# Shaping a minibinder against a bacterial GAF domain protein

The starting design is a helical minibinder of 63 residues, with no reliably predicted way of sitting on its target, a bacterial GAF domain-containing protein. All structures and binding effects here come from computed models of the complex, not from measurements.

Target sequence: MFQAMPYDGTRSERFEAVLAQLGALMKDEPNPIANLANAAALLKFSLTDTNWAGFYLYDGNELVLGPFQGMPACIRIPIGRGVCGTAANERRTLVVDDVHAFPGHIACDAASNSEIVVPLIKDGQLLGVLDVDSPLKHRFSDEERRFLERFAAMVSEVL

Starting binder: DLDDFSKKLSDEEADKLFKKLAKLYKEAREKGDKKAKSKYFHMLIDIAVDHKMLKEFIRAIFA

A model of the two together, with the target as the first chain:
């Protein structure tokens, strides 16, 4: 039985604990929907001052809403549009300190002020994106970026 | 992600080092050596990401 535990210690130690918990949740579960649902819940629980954490999945044409925690969101996002579509198109992490300054921002939740989007890539193939929003500006540091890139790489492996 | 030690390794070097670190990680975990465990954990995941060994990493942290 998984039990969420408070994380103590340095930020690095806390992120290590979260990555270990993700591994434990996914270790023997082959179903990608179950793994993404648990992954989204783990992110939302583990990152303070966030209003949305979840996934969009690439269906061969566009990004489609996957498992998440937060308020209802945009269901479909064209490749190249918004932060998520741009990160998918460019196949790189985007850290957006102020979403209202991002050209072409798609405002799925009016409470969001900053956002990080990490592409999910396996064997050179785009699978989707990991997306986390915050009501604070400048919420996502380089340390969070590195953590989320590792998190996304682990999730991508089980899709 | 720039200049990480793991990116400088060949795939063969990474595989050999990963296997050594996985054993050391398991020993540190069993001994309750939190400092060594954390060090090996971070080295293992860096290698796993850079050398496509994430399935091995997931298994190693629970071996």
């Amino acid at each position: 039985m998984f039990q969420a535990m408070p994380y103590d210690g340095t930020r690095s130690e806390r992120f290590e604990a979260v990555l270990a918990q993700l591994g434990a949740l996914m270790k023997d579960e082959p179903n990608p929907i179950a793994n993404l649902a648990n992954a989204a819940a783990l992110l939302k629980f583990s990152l303070t001052d966030t209003n949305w954490a979840g996934f969009y999945l690439y269906d061969g044409n566009e990004l489609v809403l996957g498992p998440f925690q937060g308020m209802p969101a945009c269901i479909r996002i064209p490749i190249g549009r918004g932060v998520c579509g741009t990160a998918a198109n460019e196949r790189r992490t985007l850290v957006v300190d102020d979403v209202h300054a991002f050209p072409g921002h798609i405002a799925c939740d009016a409470a969001s002020n900053s956002e990080i989007v990490v592409p999910l890539i396996k064997d050179g193939q785009l699978l989707g994106v990991l997306d986390v929003d915050s009501p604070l500006k400048h919420r996502f540091s380089d340390e969070e970026r590195r953590f989320l890139e590792r998190f996304a790489a682990m999730v991508s492996e089980v899709l | 992600d720039l200049d990480d030690f793991s990116k400088k390794l060949s795939d063969e070097e990474a595989d050999k080092l990963f296997k050594k670190l996985a054993k050391l990680y398991k020993e540190a975990r069993e001994k309750g050596d939190k400092k060594a465990k954390s060090k090996y954990f971070h080295m293992l995941i860096d290698i796993a990401v850079d050398h496509k060994m994430l399935k091995e990493f997931i298994r190693a942290i629970f071996a």

Each trial alters the best design so far, called the reference, and is compared with it.

## The middle of helix 3

Binder F41 has no dependable contacts in the starting design. What happens to binding if we introduce F41E? Predicted binding decreases. Trading the ring for a carboxylate leaves the placement uncertain, so contacts cannot explain the loss.

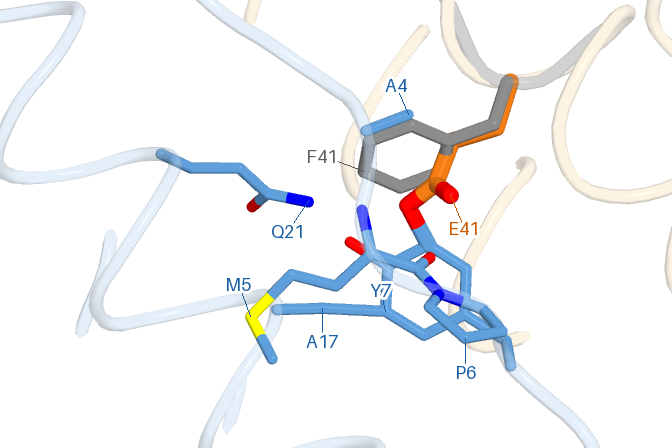
F41E, with the old binder laid onto the new pose: old side chain gray, new one orange, and target residues, including Y7, A17 and Q21, blue. Each close-up shows one of several predicted models, with close polar atoms joined by dashes; some don't hold up in repeat predictions, and the text doesn't count them.

F41Y keeps that ring and adds a hydroxyl. Would you sort it under stronger, weaker or unchanged? Weaker, by prediction. Again there is no trustworthy pose to interpret, and the starting design remains the reference.

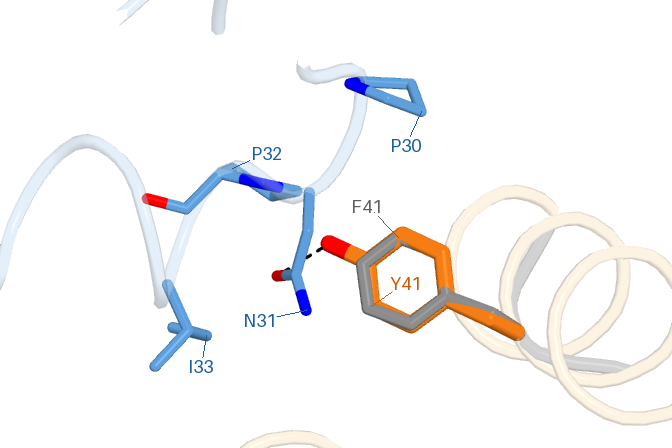
F41Y near target P30, N31, P32 and I33, with the old binder laid onto the new pose.

Next door, binder H42 also lacks a settled partner. Does H42Y improve affinity? Yes, predicted affinity is far better, and this becomes the reference. The binder now has a defined pose, with Y42 hydrogen bonding to the backbone of target S12 and E16 and lying against target E16 and R150. Tyrosine probably anchors it by combining a broad ring with a far-reaching hydroxyl.

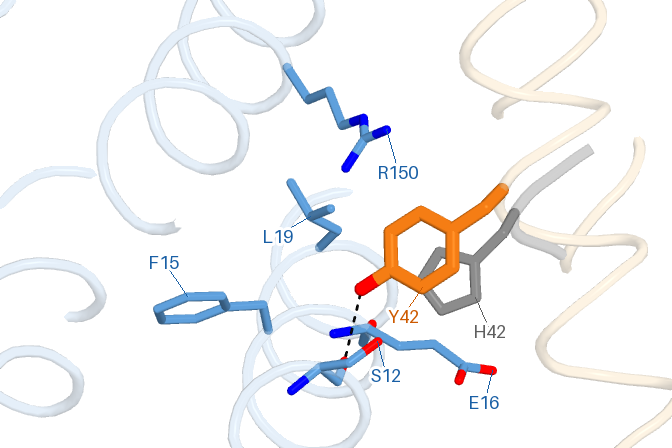
H42Y among target S12, F15, E16, L19 and R150.

Binder D46 forms a salt bridge with target R150. A colleague asks whether D46M would loosen or tighten binding: what is your opinion? It is predicted to bind far more poorly, and the defined pose disappears. Neutral methionine cannot pair its charge with arginine, a likely part of the loss.

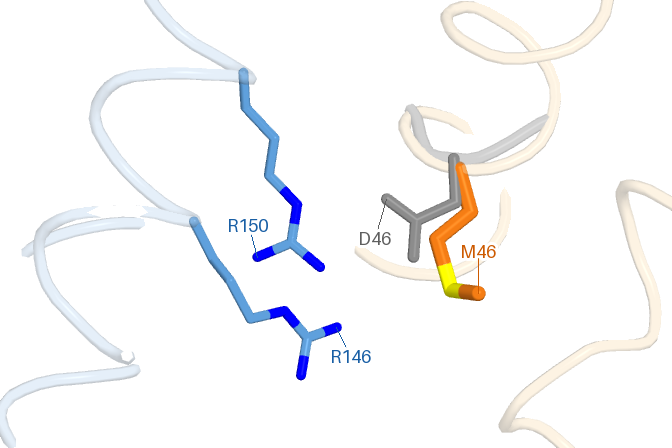
D46M laid onto the earlier pose, beside target R146 and R150.

Binder Y42 meets target S12, E16 and R150. What does Y42L do to binding? Modelled binding decreases. L42 retains only target R150, and the pose shifts: binder F62 gains target A20, while binder L54 and F57 lose target A153 and M154, respectively. The missing hydrogen bonds may have been holding the helices in register.

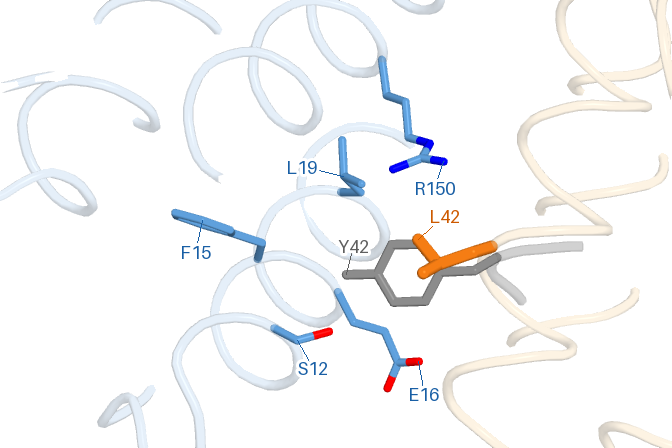
Y42L among target S12, F15, E16, L19 and R150.

D46E keeps the charge that binder D46 offers target R150. Is this a stronger binder, a weaker one, or neither? Much weaker in the model, with no reliable placement. Since methionine also fails, the site seems to need aspartate's short reach, and charge alone is insufficient.

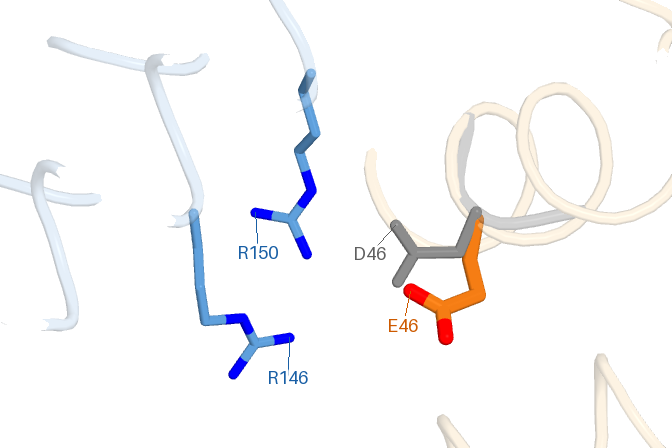
D46E laid onto the earlier pose, beside target R146 and R150.

## Helix 4

Binder F57 rests on target M154. Does F57Q give better affinity than the reference? No, predicted affinity is far poorer, and the pose becomes uncertain. A polar amide is probably a poor replacement for an aromatic face against methionine.

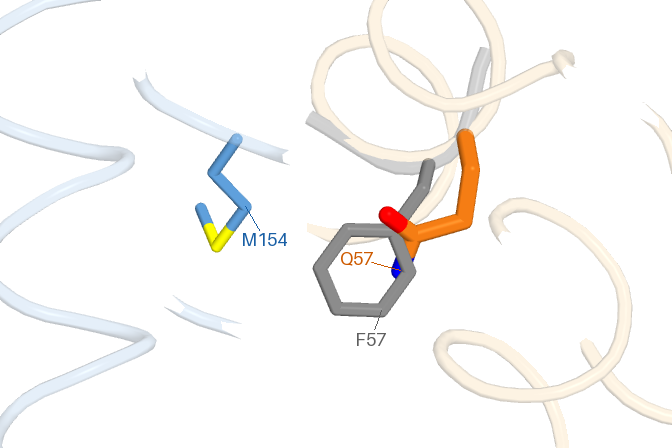
F57Q laid onto the earlier pose, beside target M154.

F57Y preserves the ring that meets target M154. If two colleagues disagree over whether it helps or hurts, whom do you back? The prediction is far weaker binding, again without a settled pose. Both substitutions add polarity, suggesting that this spot needs a fully nonpolar group. F57 stays.

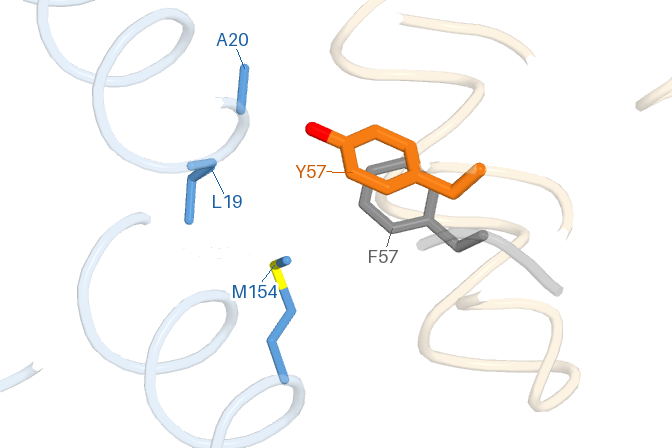
F57Y with target L19, A20 and M154.

Binder L54 touches target A153 and E157. How does binding respond to L54I? Predicted binding increases, and L54I joins H42Y in the reference. I54 keeps target E157 and contacts target M154 in place of A153. Branching closer to the backbone may fit the methionine better.

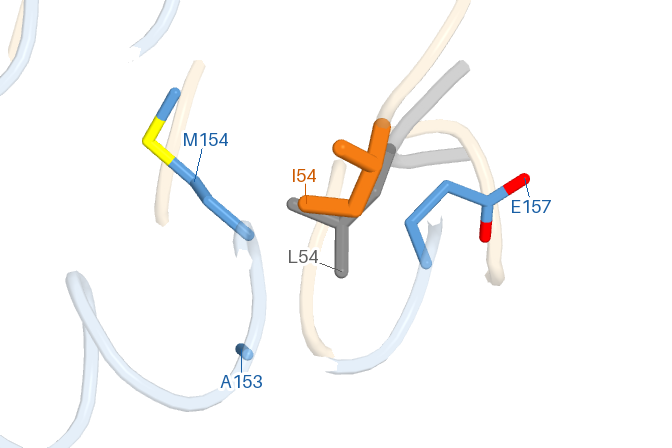
L54I beside target A153, M154 and E157.

## Across helices 3 and 4

Binder Y42 engages target S12, E16 and R150, while binder I54 lies against target M154 and E157. Where does Y42Q/I54E belong: stronger, weaker or unchanged? Far weaker, as computed, with no dependable pose. Losing the ring could matter, as could putting an acid near target E157, but this trial cannot separate them.

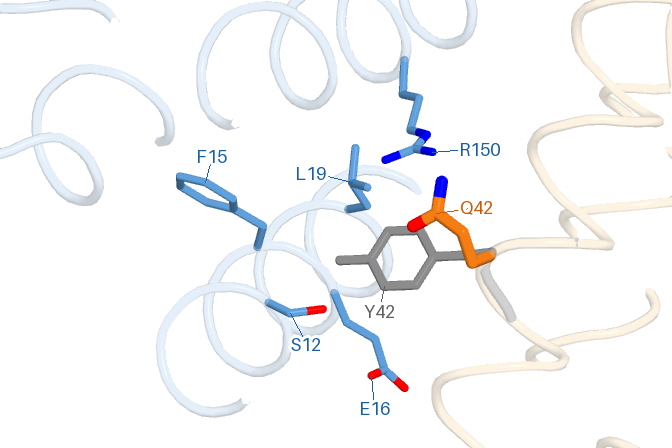
Y42Q laid onto the earlier pose, near target S12, E16 and R150.

In the reference, binder F41 now sits against target E16 and L19. Does F41T raise affinity? No, expected affinity falls steeply, and the binder loses its defined position. Threonine is probably too small and polar to cover this patch.

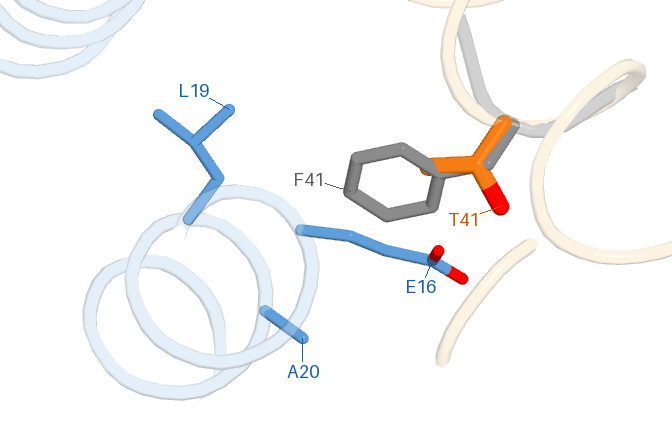
F41T laid onto the earlier pose, beside target E16, L19 and A20.

F41H offers target E16 and L19 a different ring in place of phenylalanine's. What would you tell a colleague to expect? Much poorer binding is predicted, with the placement again unresolved. Histidine is smaller and more polar, so aromatic character alone appears insufficient.

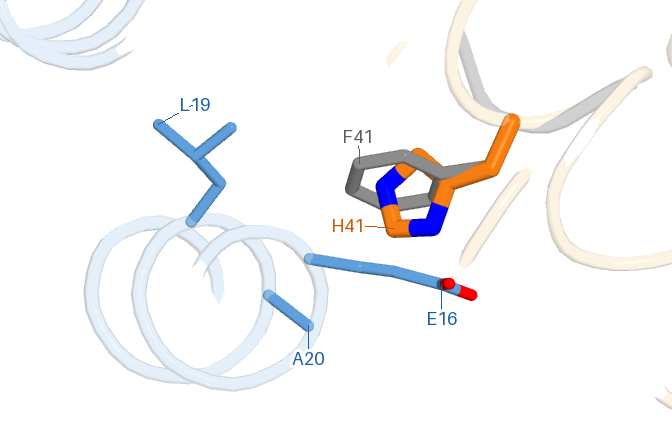
F41H laid onto the earlier pose, beside target E16, L19 and A20.

Binder V49 touches target A153, and binder F62 touches target G23 and A24. What happens with V49I/F62A? Predicted binding increases, and both substitutions enter the reference. I49 reaches target R150 as well as A153, A62 meets target K27, and binder I45 loses target L19. Fuller packing at 49 or less bulk at 62 could be responsible, but neither is tested alone.

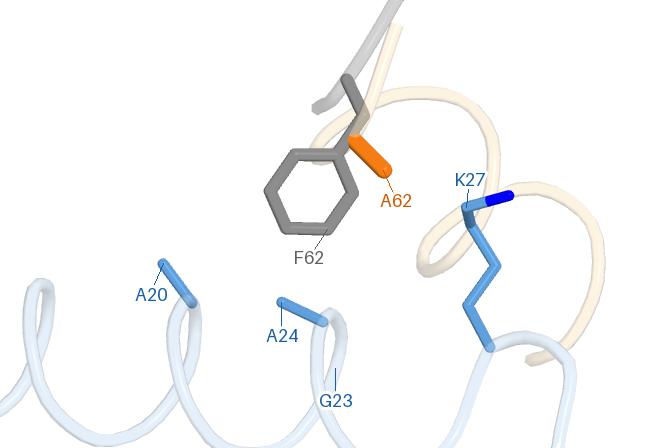
F62A beside target A20, G23, A24 and K27.

## Helix 3 beside target E16 and R150

Binder Y42 still bonds to the backbone of target S12 and E16 and leans on target E16 and R150. Is Y42M stronger, weaker or no different? Weaker, by prediction. Methionine keeps the packing partners but loses the hydrogen bonds. As with leucine, nonpolar contact seems to replace only part of what tyrosine supplies.

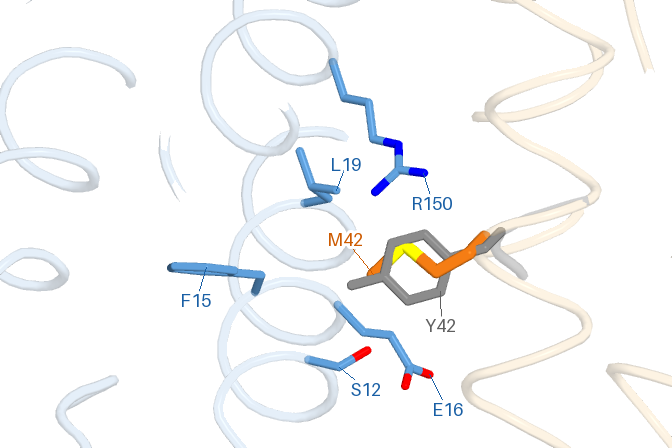
Y42M among target S12, F15, E16, L19 and R150.

Binder F41 now covers target E16, L19 and A20. Does F41Y improve affinity in this setting? No, modelled affinity is far poorer. Y41 still touches target E16 and L19 and hydrogen bonds to the backbone of target A20, but binder I61 loses its contact with that alanine. Accommodating the hydroxyl may cost more than the bond repays.

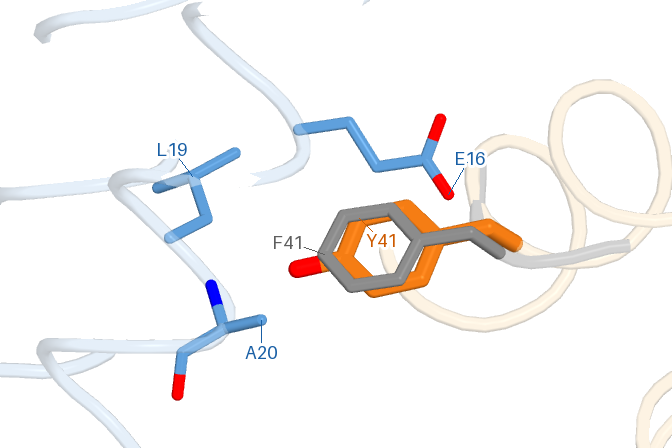
F41Y beside target E16, L19 and A20.

Binder I45 nestles against target R150 and M154. A colleague wants your view of I45L: how does it compare with the reference? Predicted binding is comparable, so I45 stays. Leucine meets the same partners, suggesting that either branching pattern fits.

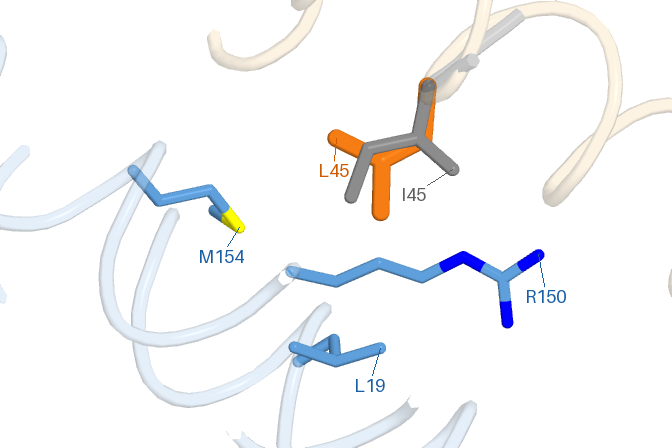
I45L beside target L19, R150 and M154.

## The N-terminal loop and helix 2

Binder D3, in a loop, forms a salt bridge with target R150, while binder E30, in helix 2, has no lasting target contact. What does D3E/E30D do to binding? Predicted binding stays put, and the reference is kept. Neither new residue holds a steady contact with the target, so the loop's salt bridge appears dispensable.

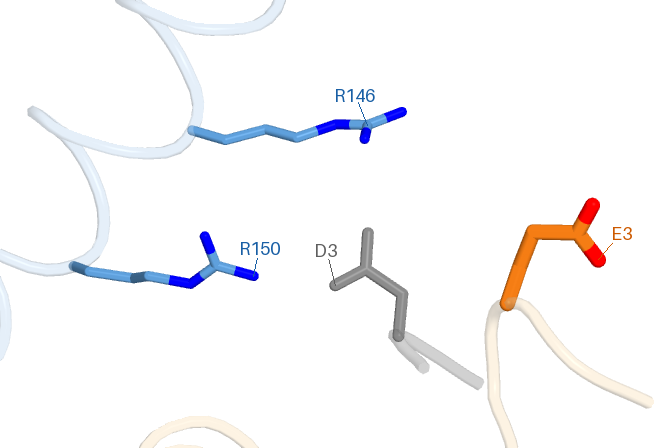
D3E with target R146 and R150.

## The whole interface

The best design carries H42Y/V49I/L54I/F62A. It has a confidently modelled interface and is predicted to bind far better than the start.

Final binder: DLDDFSKKLSDEEADKLFKKLAKLYKEAREKGDKKAKSKYFYMLIDIAIDHKMIKEFIRAIAA

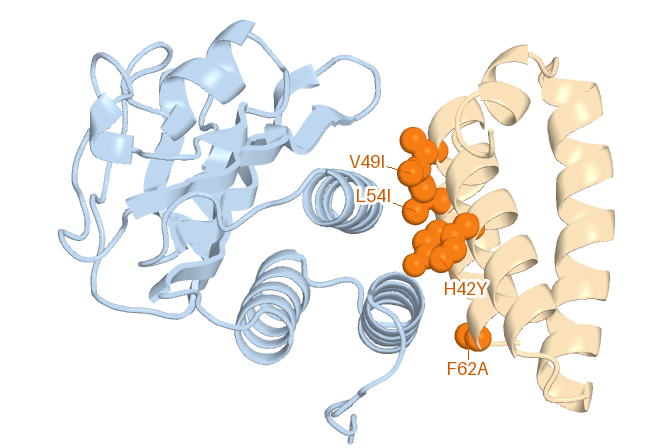
The final complex, with the target pale blue, the binder pale orange and the side chains that differ from the start as orange spheres.

The predictions favor a binder that lays helices 3 and 4 across the target helices bearing E16 and M154. Around this core, binder K37 and S38 make polar contacts with target E16, and binder K52 and R59 form salt bridges with target D123 and D28, respectively, though no trial tests these.

On binder helix 3, they favor phenylalanine at 41 over target L19 and A20, tyrosine at 42 to reach the target backbone, and a short aspartate at 46 facing target R150. Either isoleucine or leucine serves at 45. On helix 4, they favor isoleucine at 54 and phenylalanine at 57 against target M154. Isoleucine at binder position 49 and alanine at 62 are supported only as a pair.

The predictions argue against adding polarity at binder positions 41 and 57, giving up the hydrogen-bonding ring at 42, or lengthening the side chain at 46, even when its charge is preserved.